# Editing an antibody Fv against a DUF5071 protein

The target was a DUF5071 domain-containing protein from Candidatus Faecousia sp.

Target sequence: MKEIDAIMGMLDWNNSAEEQAAGLAQAAQVENFQVFLQPCTEHYNKNVWDNCAKALAMRSDAELDACLENLLAWLRDMNWPGAFLILERLQAFQNSAALHRAIAGSLLCAQALGDEVWEENLRKLQNCENTIST

Starting Fv, with heavy (H:) and light (L:) chains each numbered sequentially: VH: EVQLQQSGAEIVRSGASVKLSCAASGFEFEDFLMHWVKQRPEQGLEWIGWILRLFDFTAYAPKFQGKATMTADTSSNTAYLQLSRLTSEDTAVYFCNGETYEDEDGVEKYWGQGTTLTVSS VL: DVLMTQTPLSLPVSLGDQASISCRSSQSLGRRRRKEYLEWYLQKPGQSPKLLIYKASNRASGVPDRFSGSGSGTDFTLKISRVEAEDLGVYYCFQKRRGQFTFGGGTKLEIK

In silico complex, binder last:
């Protein structure tokens, strides 16, 4: 297994498509996939964020359940690389009760911080979740 | 029904520390934004800070940074306020206050009954 | 750091009078597209504070319609159209801007 820094280096969008694809294949085997949660870690350049989001989106609902709040934090700025892919992944999340609780907690956080853009993005996801998952 | 039950009155010596508690019932504690508020006679209400257990986020008013530490225990559904290096200025009633997400349906606030802290020489 | 200044510090009234309490912030509390994050509380002696108004003008559940809040930006007002005995106590404004929250100094509503 390669070091996490080496895998992240392969995920850089300036690399060839072949190297990025090889990086994604290795990222899929990482047990501690939480290293790919970029807005929360801030360890890596935004050039890797899109592929990190892709690696996370390939994980199961069961694997992602424990980090829903971190995924929702990616929606703080929809201009961030990977943000739309994470949104699409959350819209496909089957356990609507777990997602609903995570959204409610994220809304409390956005309100406390005065982050109106994040609050708006979360409300849009909440409305979509209520409509689709019923 | 939601209730916030605070710990009983405390008399503590100057220079010591104290830990006050606020136990929630009828609602999951991590679903609140929990505030702590200080009230000295004659000086009104002072906001100490908030804690959101779901993310382990906190914010403190500048006056209370280094003085106050907020924690929470999900298993006991209880929030805590620790005050260090106590002086006579810390003699006050301390309230906990829980707040749910504010939306077009309104806002709900739940207040504990307050804990009186007396700091003696 | 948002400072909140309430006036008056004491407001003597007769029952049935109209009362008006002012709160001014050192910084604007609102954005063009969002409601103002300002609340009003009443605290009676020996009791916890009770929310009256949120988002500057919305009455909390169970609050009589004789209470009204208004204002925007830096200047906010709480009005009581006809003061009743149960309205006596200390009123506080509370600002909730960007994660740093501040109470005003309080206004004591009392009988002349």
């Amino acid at each position: 297994m390669k070091e996490i820094d080496a895998i992240m280096g392969m995920l850089d969008w300036n690399n060839s498509a072949e190297e990025q694809a090889a990086g994604l294949a290795q990222a899929a085997q990482v047990e501690n996939f939480q290293v790919f949660l970029q807005p929360c870690t801030e360890h890596y350049n935004k050039n890797v964020w899109d592929n990190c989001a892709k690696a996370l989106a390939m994980r199961s609902d069961a694997e992602l359940d424990a980090c829903l709040e971190n995924l929702l934090a990616w929606l703080r700025d929809m201009n961030w690389p990977g943000a739309f892919l994470i949104l699409e992944r959350l819209q496909a999340f089957q356990n609507s009760a777990a997602l609903h609780r995570a959204i409610a907690g994220s809304l409390l956080c956005a309100q406390a911080l005065g982050d109106e853009v994040w609050e708006e993005n979360l409300r849009k996801l909440q409305n979509c979740e209520n409509t689709i998952s019923t | 029904e939601v209730q916030l039950q605070q710990s009983g009155a405390e008399i503590v010596r100057s220079g010591a520390s104290v830990k006050l508690s606020c136990a929630a019932s009828g609602f999951e504690f991590e679903d609140f934004l929990m505030h702590w508020v200080k009230q000295r006679p004659e000086q009104g209400l002072e906001w100490i800070g908030w804690i959101l257990r779901l993310f382990d986020f906190t914010a403190y008013a500048p006056k209370f940074q280094g003085k106050a530490t907020m924690t929470a225990d999900t298993s006991s559904n209880t929030a805590y306020l620790q005050l260090s290096r106590l002086t006579s200025e810390d003699t006050a009633v301390y309230f906990c206050n829980g707040e749910t997400y504010e939306d077009e349906d309104g806002v709900e606030k739940y207040w504990g009954q307050g804990t009186t802290l007396t700091v003696s020489s | 750091d948002v400072l909140m200044t309430q006036t008056p510090l004491s407001l003597p009234v007769s029952l049935g009078d109209q009362a008006s309490i002012s709160c001014r912030s050192s910084q604007s509390l609102g954005r063009r597209r969002r409601k103002e994050y300002l609340e009003w509380y009443l605290q009676k002696p020996g009791q916890s504070p009770k929310l009256l108004i949120y988002k500057a003008s919305n009455r909390a559940s169970g609050v009589p319609d004789r209470f009204s809040g208004s204002g925007s930006g830096t200047d906010f007002t709480l009005k009581i159209s006809r003061v009743e005995a149960e309205d006596l106590g200390v009123y506080y404004c509370f600002q909730k801007r960007r994660g740093q929250f501040t109470f005003g100094g309080g206004t004591k509503l009392e009988i002349k």

All structures and binding outcomes here were predicted by a computer model, and none was measured.

## CDR-H1 and CDR-L1

The first design, H:L33F/L:R34K, was predicted to weaken binding relative to the starting Fv, the initial reference. It put an aromatic ring in place of a CDR-H1 leucine and exchanged one positive side chain for another in CDR-L1. Neither Fv could be placed reliably on the target, so there were no contacts to explain the drop.

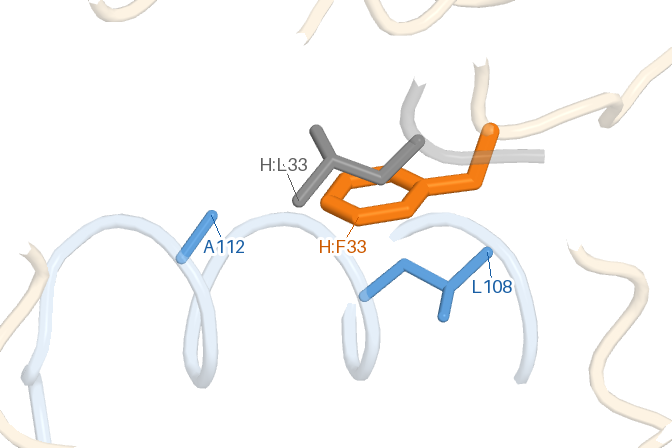
H:L33F with target L108 and A112, showing the old side chain in gray, the new one in orange and the target's residues in blue. These views use one predicted model apiece and draw its polar contacts as dashes; the description keeps to bonds found in a majority of the models.

With H:L33F alone, the modelled interaction also got weaker. The phenylalanine was therefore unfavorable even without the light-chain edit. Its extra bulk may have been the problem, but the binding geometry remained too uncertain to tell.

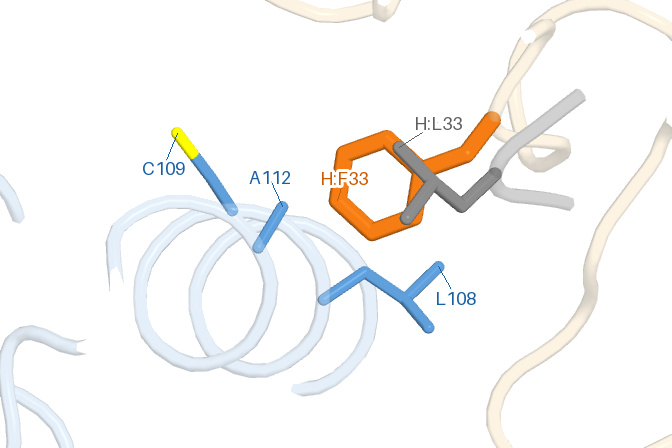
H:L33F with target L108, C109 and A112.

H:L33R/L:R34V was likewise predicted to weaken binding. This pair added a positive charge to CDR-H1 and removed one from CDR-L1. The Fv still had no dependable orientation, and the effects of the two edits could not be separated.

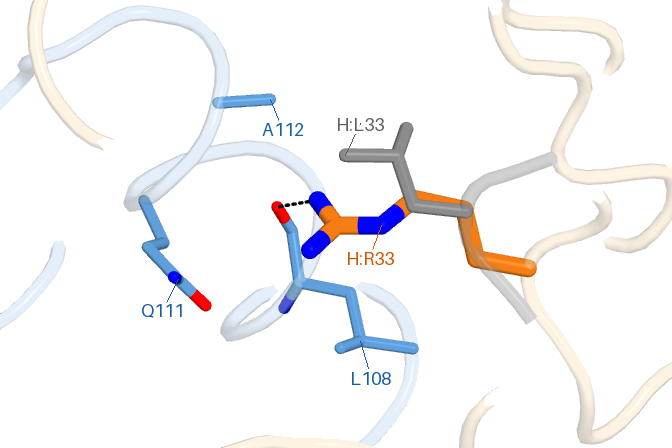
H:L33R with target L108, Q111 and A112.

## CDR-H3 and CDR-H2

H:Y101H left predicted binding about the same. Histidine offered a smaller ring in CDR-H3 that could still form hydrogen bonds. With neither version docked convincingly, the tie said little about what this position needed. The starting Fv remained the reference.

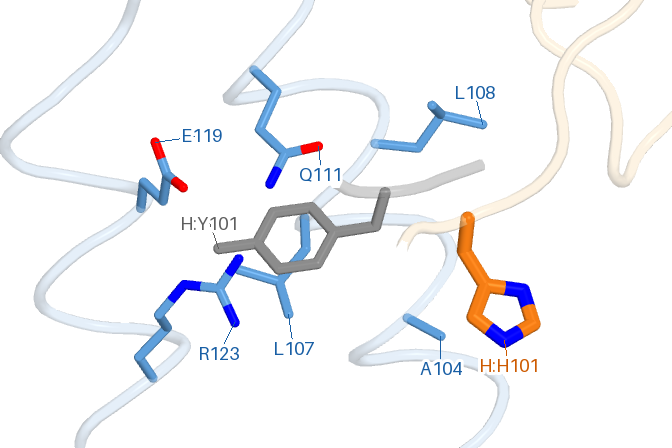
H:Y101H with target residues including L107, Q111, E119 and R123.

H:L52V made the modelled interaction much stronger, and this design became the reference. The Fv now took up a defined position, with the CDR-H2 valine packed against target C109. Valine is hydrophobic like leucine, but it is shorter and branches closer to the backbone. A plausible reading was that it let the loop sit close to the target helix where leucine had been in the way.

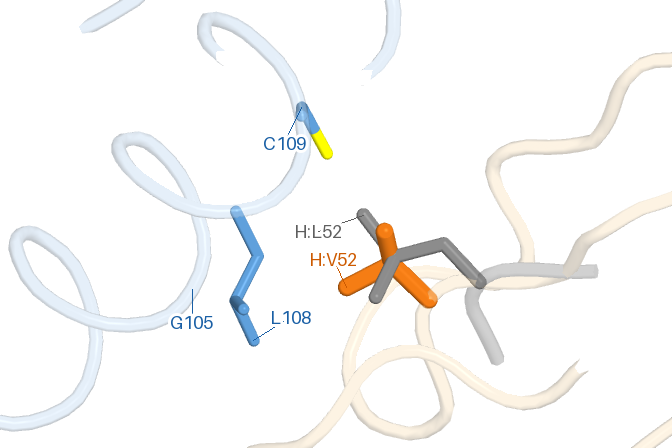
H:L52V with target G105, L108 and C109.

## Polar side chains in CDR-H1, CDR-L1 and CDR-H3

On that background, H:D31S/L:R32G was predicted to weaken binding. H:D31 had only grazed target L108, and the serine made similarly marginal contact with target R101 and L108. L:R32 had rested against target E116, whereas glycine found no lasting partner.

The changes spread to CDR-H3. H:Y101 lost its packing on target Q111 and E119 and its hydrogen bond to E119, although the H:E102 backbone gained a hydrogen bond to target R123. Disturbing the tyrosine may have cost more than anything lost at the edited positions.

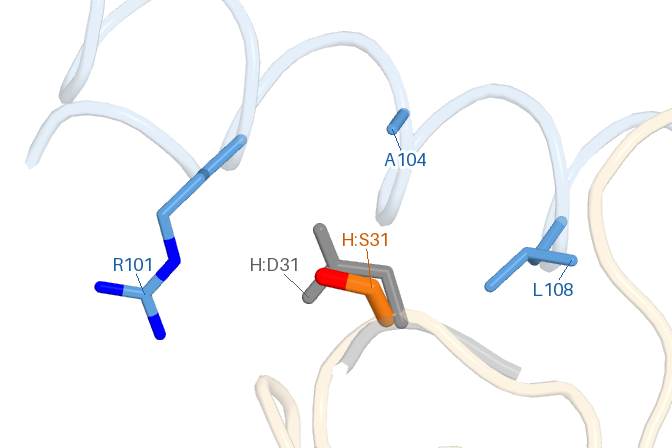
H:D31S with target R101, A104 and L108.

H:E104Y made no real difference to predicted binding and was not kept. The glutamate had formed a salt bridge with target R123, while the tyrosine made no consistent contact. That bridge seemed dispensable, as often happens at a protein surface where water competes for both charges.

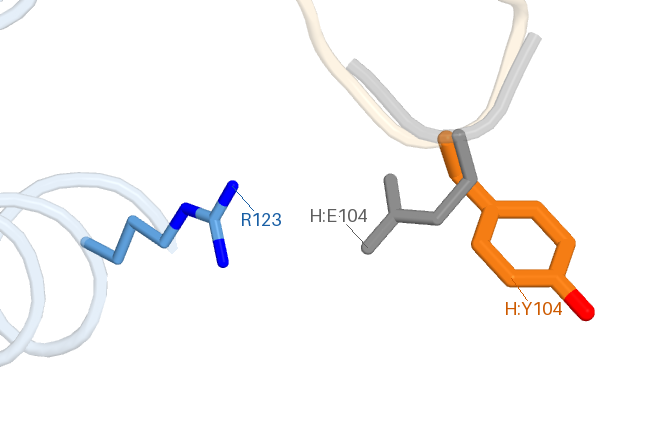
H:E104Y with target R123.

With H:Y101F, the modelled interaction got much weaker. The tyrosine had packed against target L107, Q111 and E119 and hydrogen-bonded to target E119 and R123. With phenylalanine, the Fv no longer had a reliable placement. The two residues differ only by a hydroxyl, which suggested that its hydrogen bonds helped hold this reference in position.

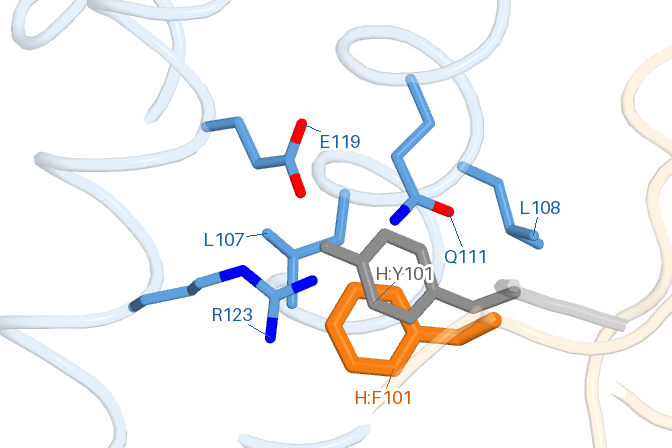
H:Y101F with target L107, L108, Q111, E119 and R123.

## The heavy chain along the target helices

H:F55N/H:F57M was predicted to strengthen binding, and both edits joined H:L52V in the reference. H:F55 had lain across target E69, A102, G105 and S106. The asparagine kept contact with E69 and G105, reached target C109 and formed a hydrogen bond to S106. H:M57 packed on C109 as the phenylalanine had, and H:L54 gained contact with G105.

A glycine leaves the surface of a helix exposed, so smaller or more flexible side chains may have let CDR-H2 fit more closely around target G105. The new hydrogen bond could also have helped, but neither edit was tested alone.

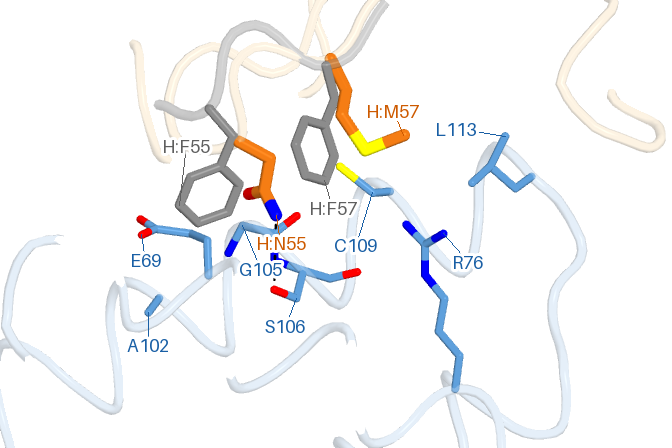
H:F55N/H:F57M with target residues including E69, G105, S106 and C109.

H:L54H/H:Y101Q sharply weakened the modelled interaction. H:L54 had packed on target R101 and G105, while the histidine instead touched and hydrogen-bonded to target E69. Next door, H:N55 lost its hydrogen bond to target S106 and its packing on G105 and C109.

In CDR-H3, glutamine retained only the contact with target L107. It gave up the tyrosine's packing on target L108, Q111 and E119 and its hydrogen bonds to E119 and R123. A new bond from the H:E102 backbone to target R123 evidently did not compensate. Both loops had lost contacts, so either edit could have driven the decline.

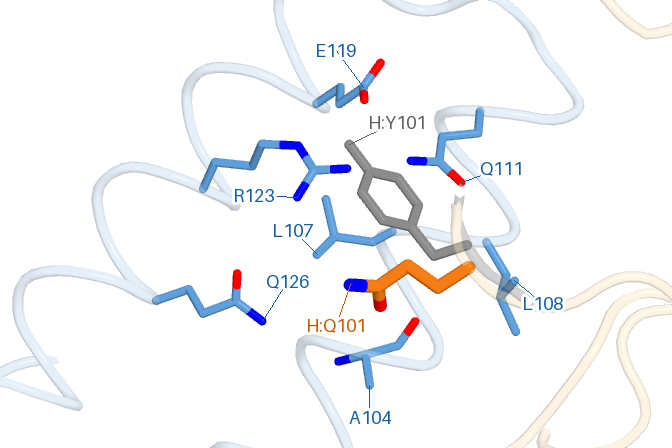
H:Y101Q with target residues including L107, L108, Q111, E119 and R123.

## Heavy- and light-chain loops across the site

Predicted binding was essentially unchanged by H:E104Q/L:R32S, and the reference stayed as it was. The salt bridges from H:E104 to target R123 and from L:R32 to target E116 both disappeared, and neither replacement held a contact. H:L54 also slipped off target G105. The result agreed with H:E104Y and suggested that neither bridge contributed much on balance.

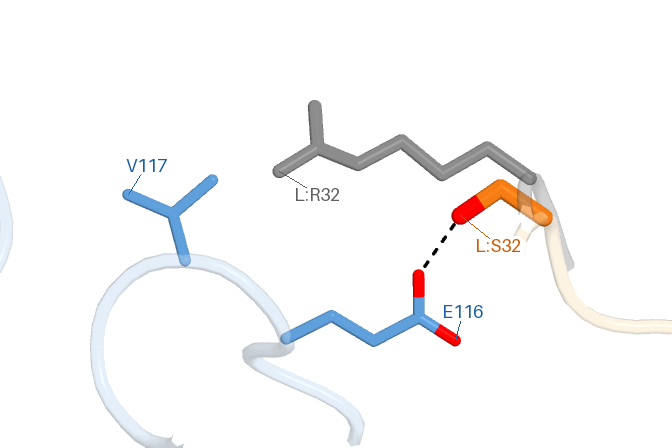
L:R32S with target E116 and V117.

The modelled interaction got weaker with H:V52N/L:Y37T. The valine had packed against target G105, L108 and C109. Asparagine kept C109 and hydrogen-bonded to the G105 backbone, but no longer packed on L108. In CDR-L1, the short threonine lost the tyrosine's hydrogen bond to target E116 and made no steady replacement.

Packing was also lost between H:L33 and target A112, H:L54 and target R101, and H:N55 and target G105. A polar amide probably suited the valine's largely nonpolar site poorly, though the light-chain edit may have shared the blame.

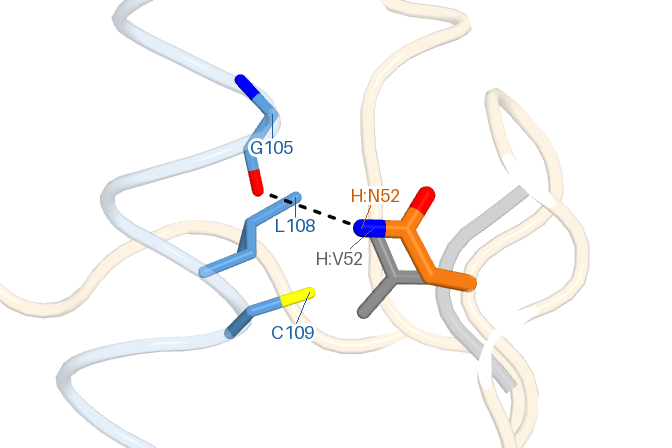
H:V52N with target G105, L108 and C109.

H:L33Y/H:V52A was predicted to weaken binding greatly. In the reference, H:L33 touched target A112 and H:V52 covered target G105, L108 and C109. The edited Fv could not be positioned with confidence. Alanine may have been too small to fill the valine's place, and tyrosine too bulky at H:33, in line with the earlier phenylalanine result. The pair could not distinguish those explanations.

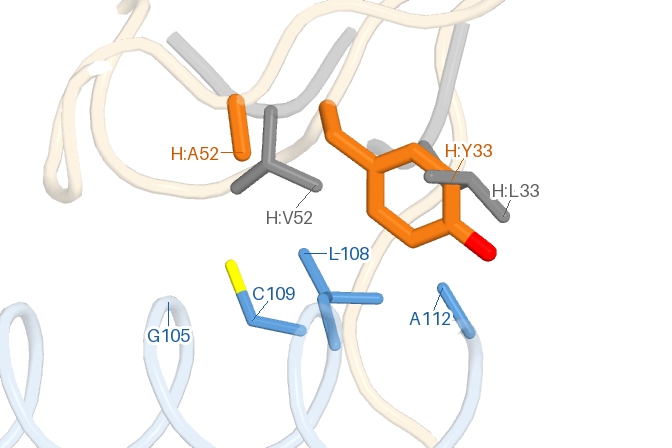
H:L33Y/H:V52A with target G105, L108, C109 and A112.

H:L54V/L:G99H gave a weaker modelled interaction. The valine contacted target E69 in place of R101 and G105. In CDR-L3, histidine packed on target L113, but the glycine's backbone-to-backbone hydrogen bond with target A112 was gone.

H:L33 gained packing on target L108, as did H:M57 on target L113. However, H:N55 again lost its hold on target G105, S106 and C109. Both designs that replaced H:L54 showed this loss, hinting that the leucine helped position its neighbor, although each carried a second edit.

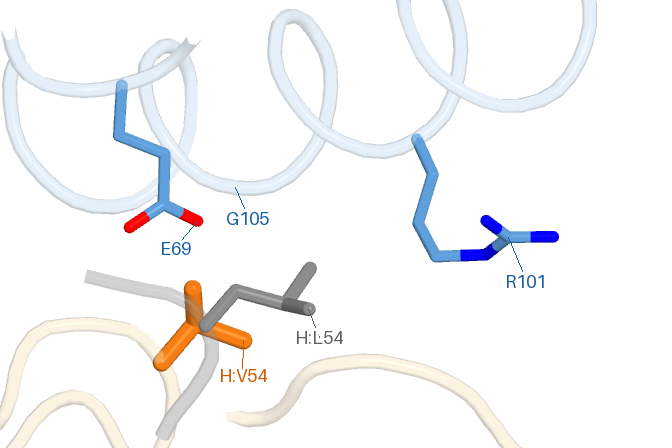
H:L54V with target E69, R101 and G105.

## Around target Q111 and E119

L:Y37R/L:A60F was predicted to strengthen binding and became the reference. L:R37 exchanged the tyrosine's hydrogen bond to target E116 for one to the backbone of target Q111, and also packed against that residue. Elsewhere in CDR-L1, L:R31 and L:R34 gained salt bridges to target E119, with L:R34 packing on it as well. H:L33 lost contact with target A112, and H:L54 with target G105.

The long arginine may have helped reseat this basic loop against the target's acidic patch. Position L:60 in CDR-L2 had no stable target contact before or after, but an indirect contribution from the phenylalanine could not be excluded.

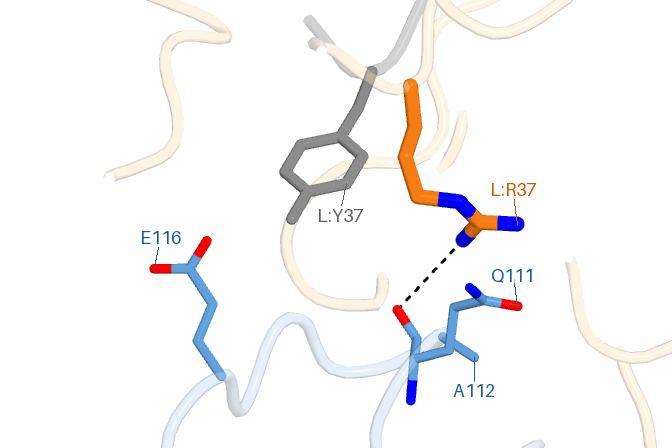
L:Y37R with target Q111, A112 and E116.

Against this reference, H:Y101F/H:D103Q weakened the modelled interaction. Phenylalanine preserved the ring's packing on target L107, Q111, E119 and R123 and added L108, but could not hydrogen-bond to E119. Position H:103 only brushed target R123 as either residue. Meanwhile, H:N55 lost its bond to target S106 and its packing on C109, and H:E104 lost its bridge to target R123.

This time the Fv stayed docked without the hydroxyl, perhaps supported by the added light-chain contacts. The earlier single edit made that missing hydroxyl the likelier cause of the decline, though H:D103Q may have contributed.

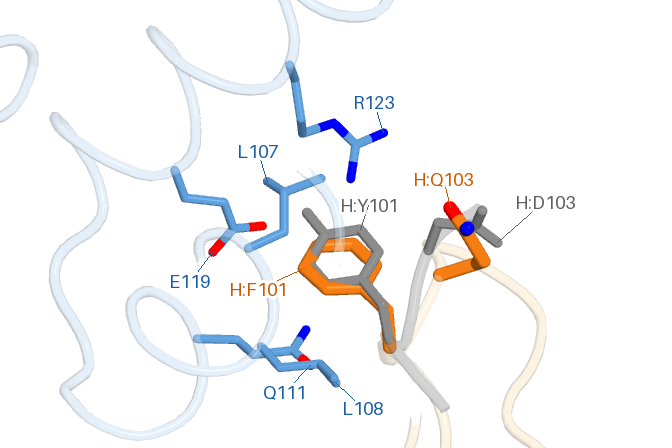
H:Y101F/H:D103Q with target L107, L108, Q111, E119 and R123.

## The interface as a whole

The best design overall carried H:L52V/H:F55N/H:F57M/L:Y37R/L:A60F. It was predicted to bind far more strongly than the starting Fv, with moderate confidence in the modelled interface.

Final sequence: VH: EVQLQQSGAEIVRSGASVKLSCAASGFEFEDFLMHWVKQRPEQGLEWIGWIVRLNDMTAYAPKFQGKATMTADTSSNTAYLQLSRLTSEDTAVYFCNGETYEDEDGVEKYWGQGTTLTVSS VL: DVLMTQTPLSLPVSLGDQASISCRSSQSLGRRRRKERLEWYLQKPGQSPKLLIYKASNRFSGVPDRFSGSGSGTDFTLKISRVEAEDLGVYYCFQKRRGQFTFGGGTKLEIK

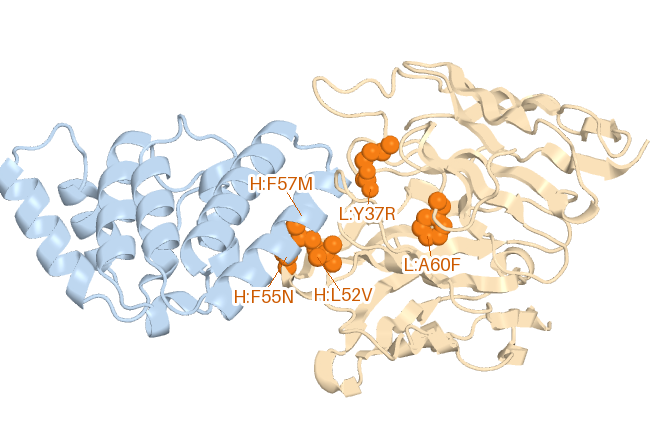
The final complex, with the target in pale blue, the Fv in pale orange and the side chains that differ from the start as orange spheres.

The predictions favored a close-fitting CDR-H2 along the target helix bearing G105, S106, L108 and C109. The clearest preference was for a compact hydrophobic valine at H:52. Leucine did much worse, and designs containing alanine or asparagine also fell back. A small hydrogen-bonding asparagine at H:55 and a flexible methionine at H:57 were favored as a pair, with leucine retained at H:54.

In CDR-H3, the predictions favored tyrosine at H:101, whose ring packed around target L107 and Q111 while its hydroxyl reached target E119. On the light chain, they favored a basic CDR-L1 facing target E116, E119 and E120, with L:R37, introduced alongside L:F60, bonding to the target Q111 backbone. H:W50 and L:F101 packed against target A112 but were never varied, and L:G99 bonded to its backbone.

The changes to avoid were removing the H:Y101 hydroxyl, enlarging H:L33 and, on the less direct evidence of paired edits, replacing H:L54 or L:G99. The salt bridges from H:E104 and L:R32 cost little when removed, so the predictions put more weight on a close fit at H:52 and an intact tyrosine at H:101 than on keeping every charge pair.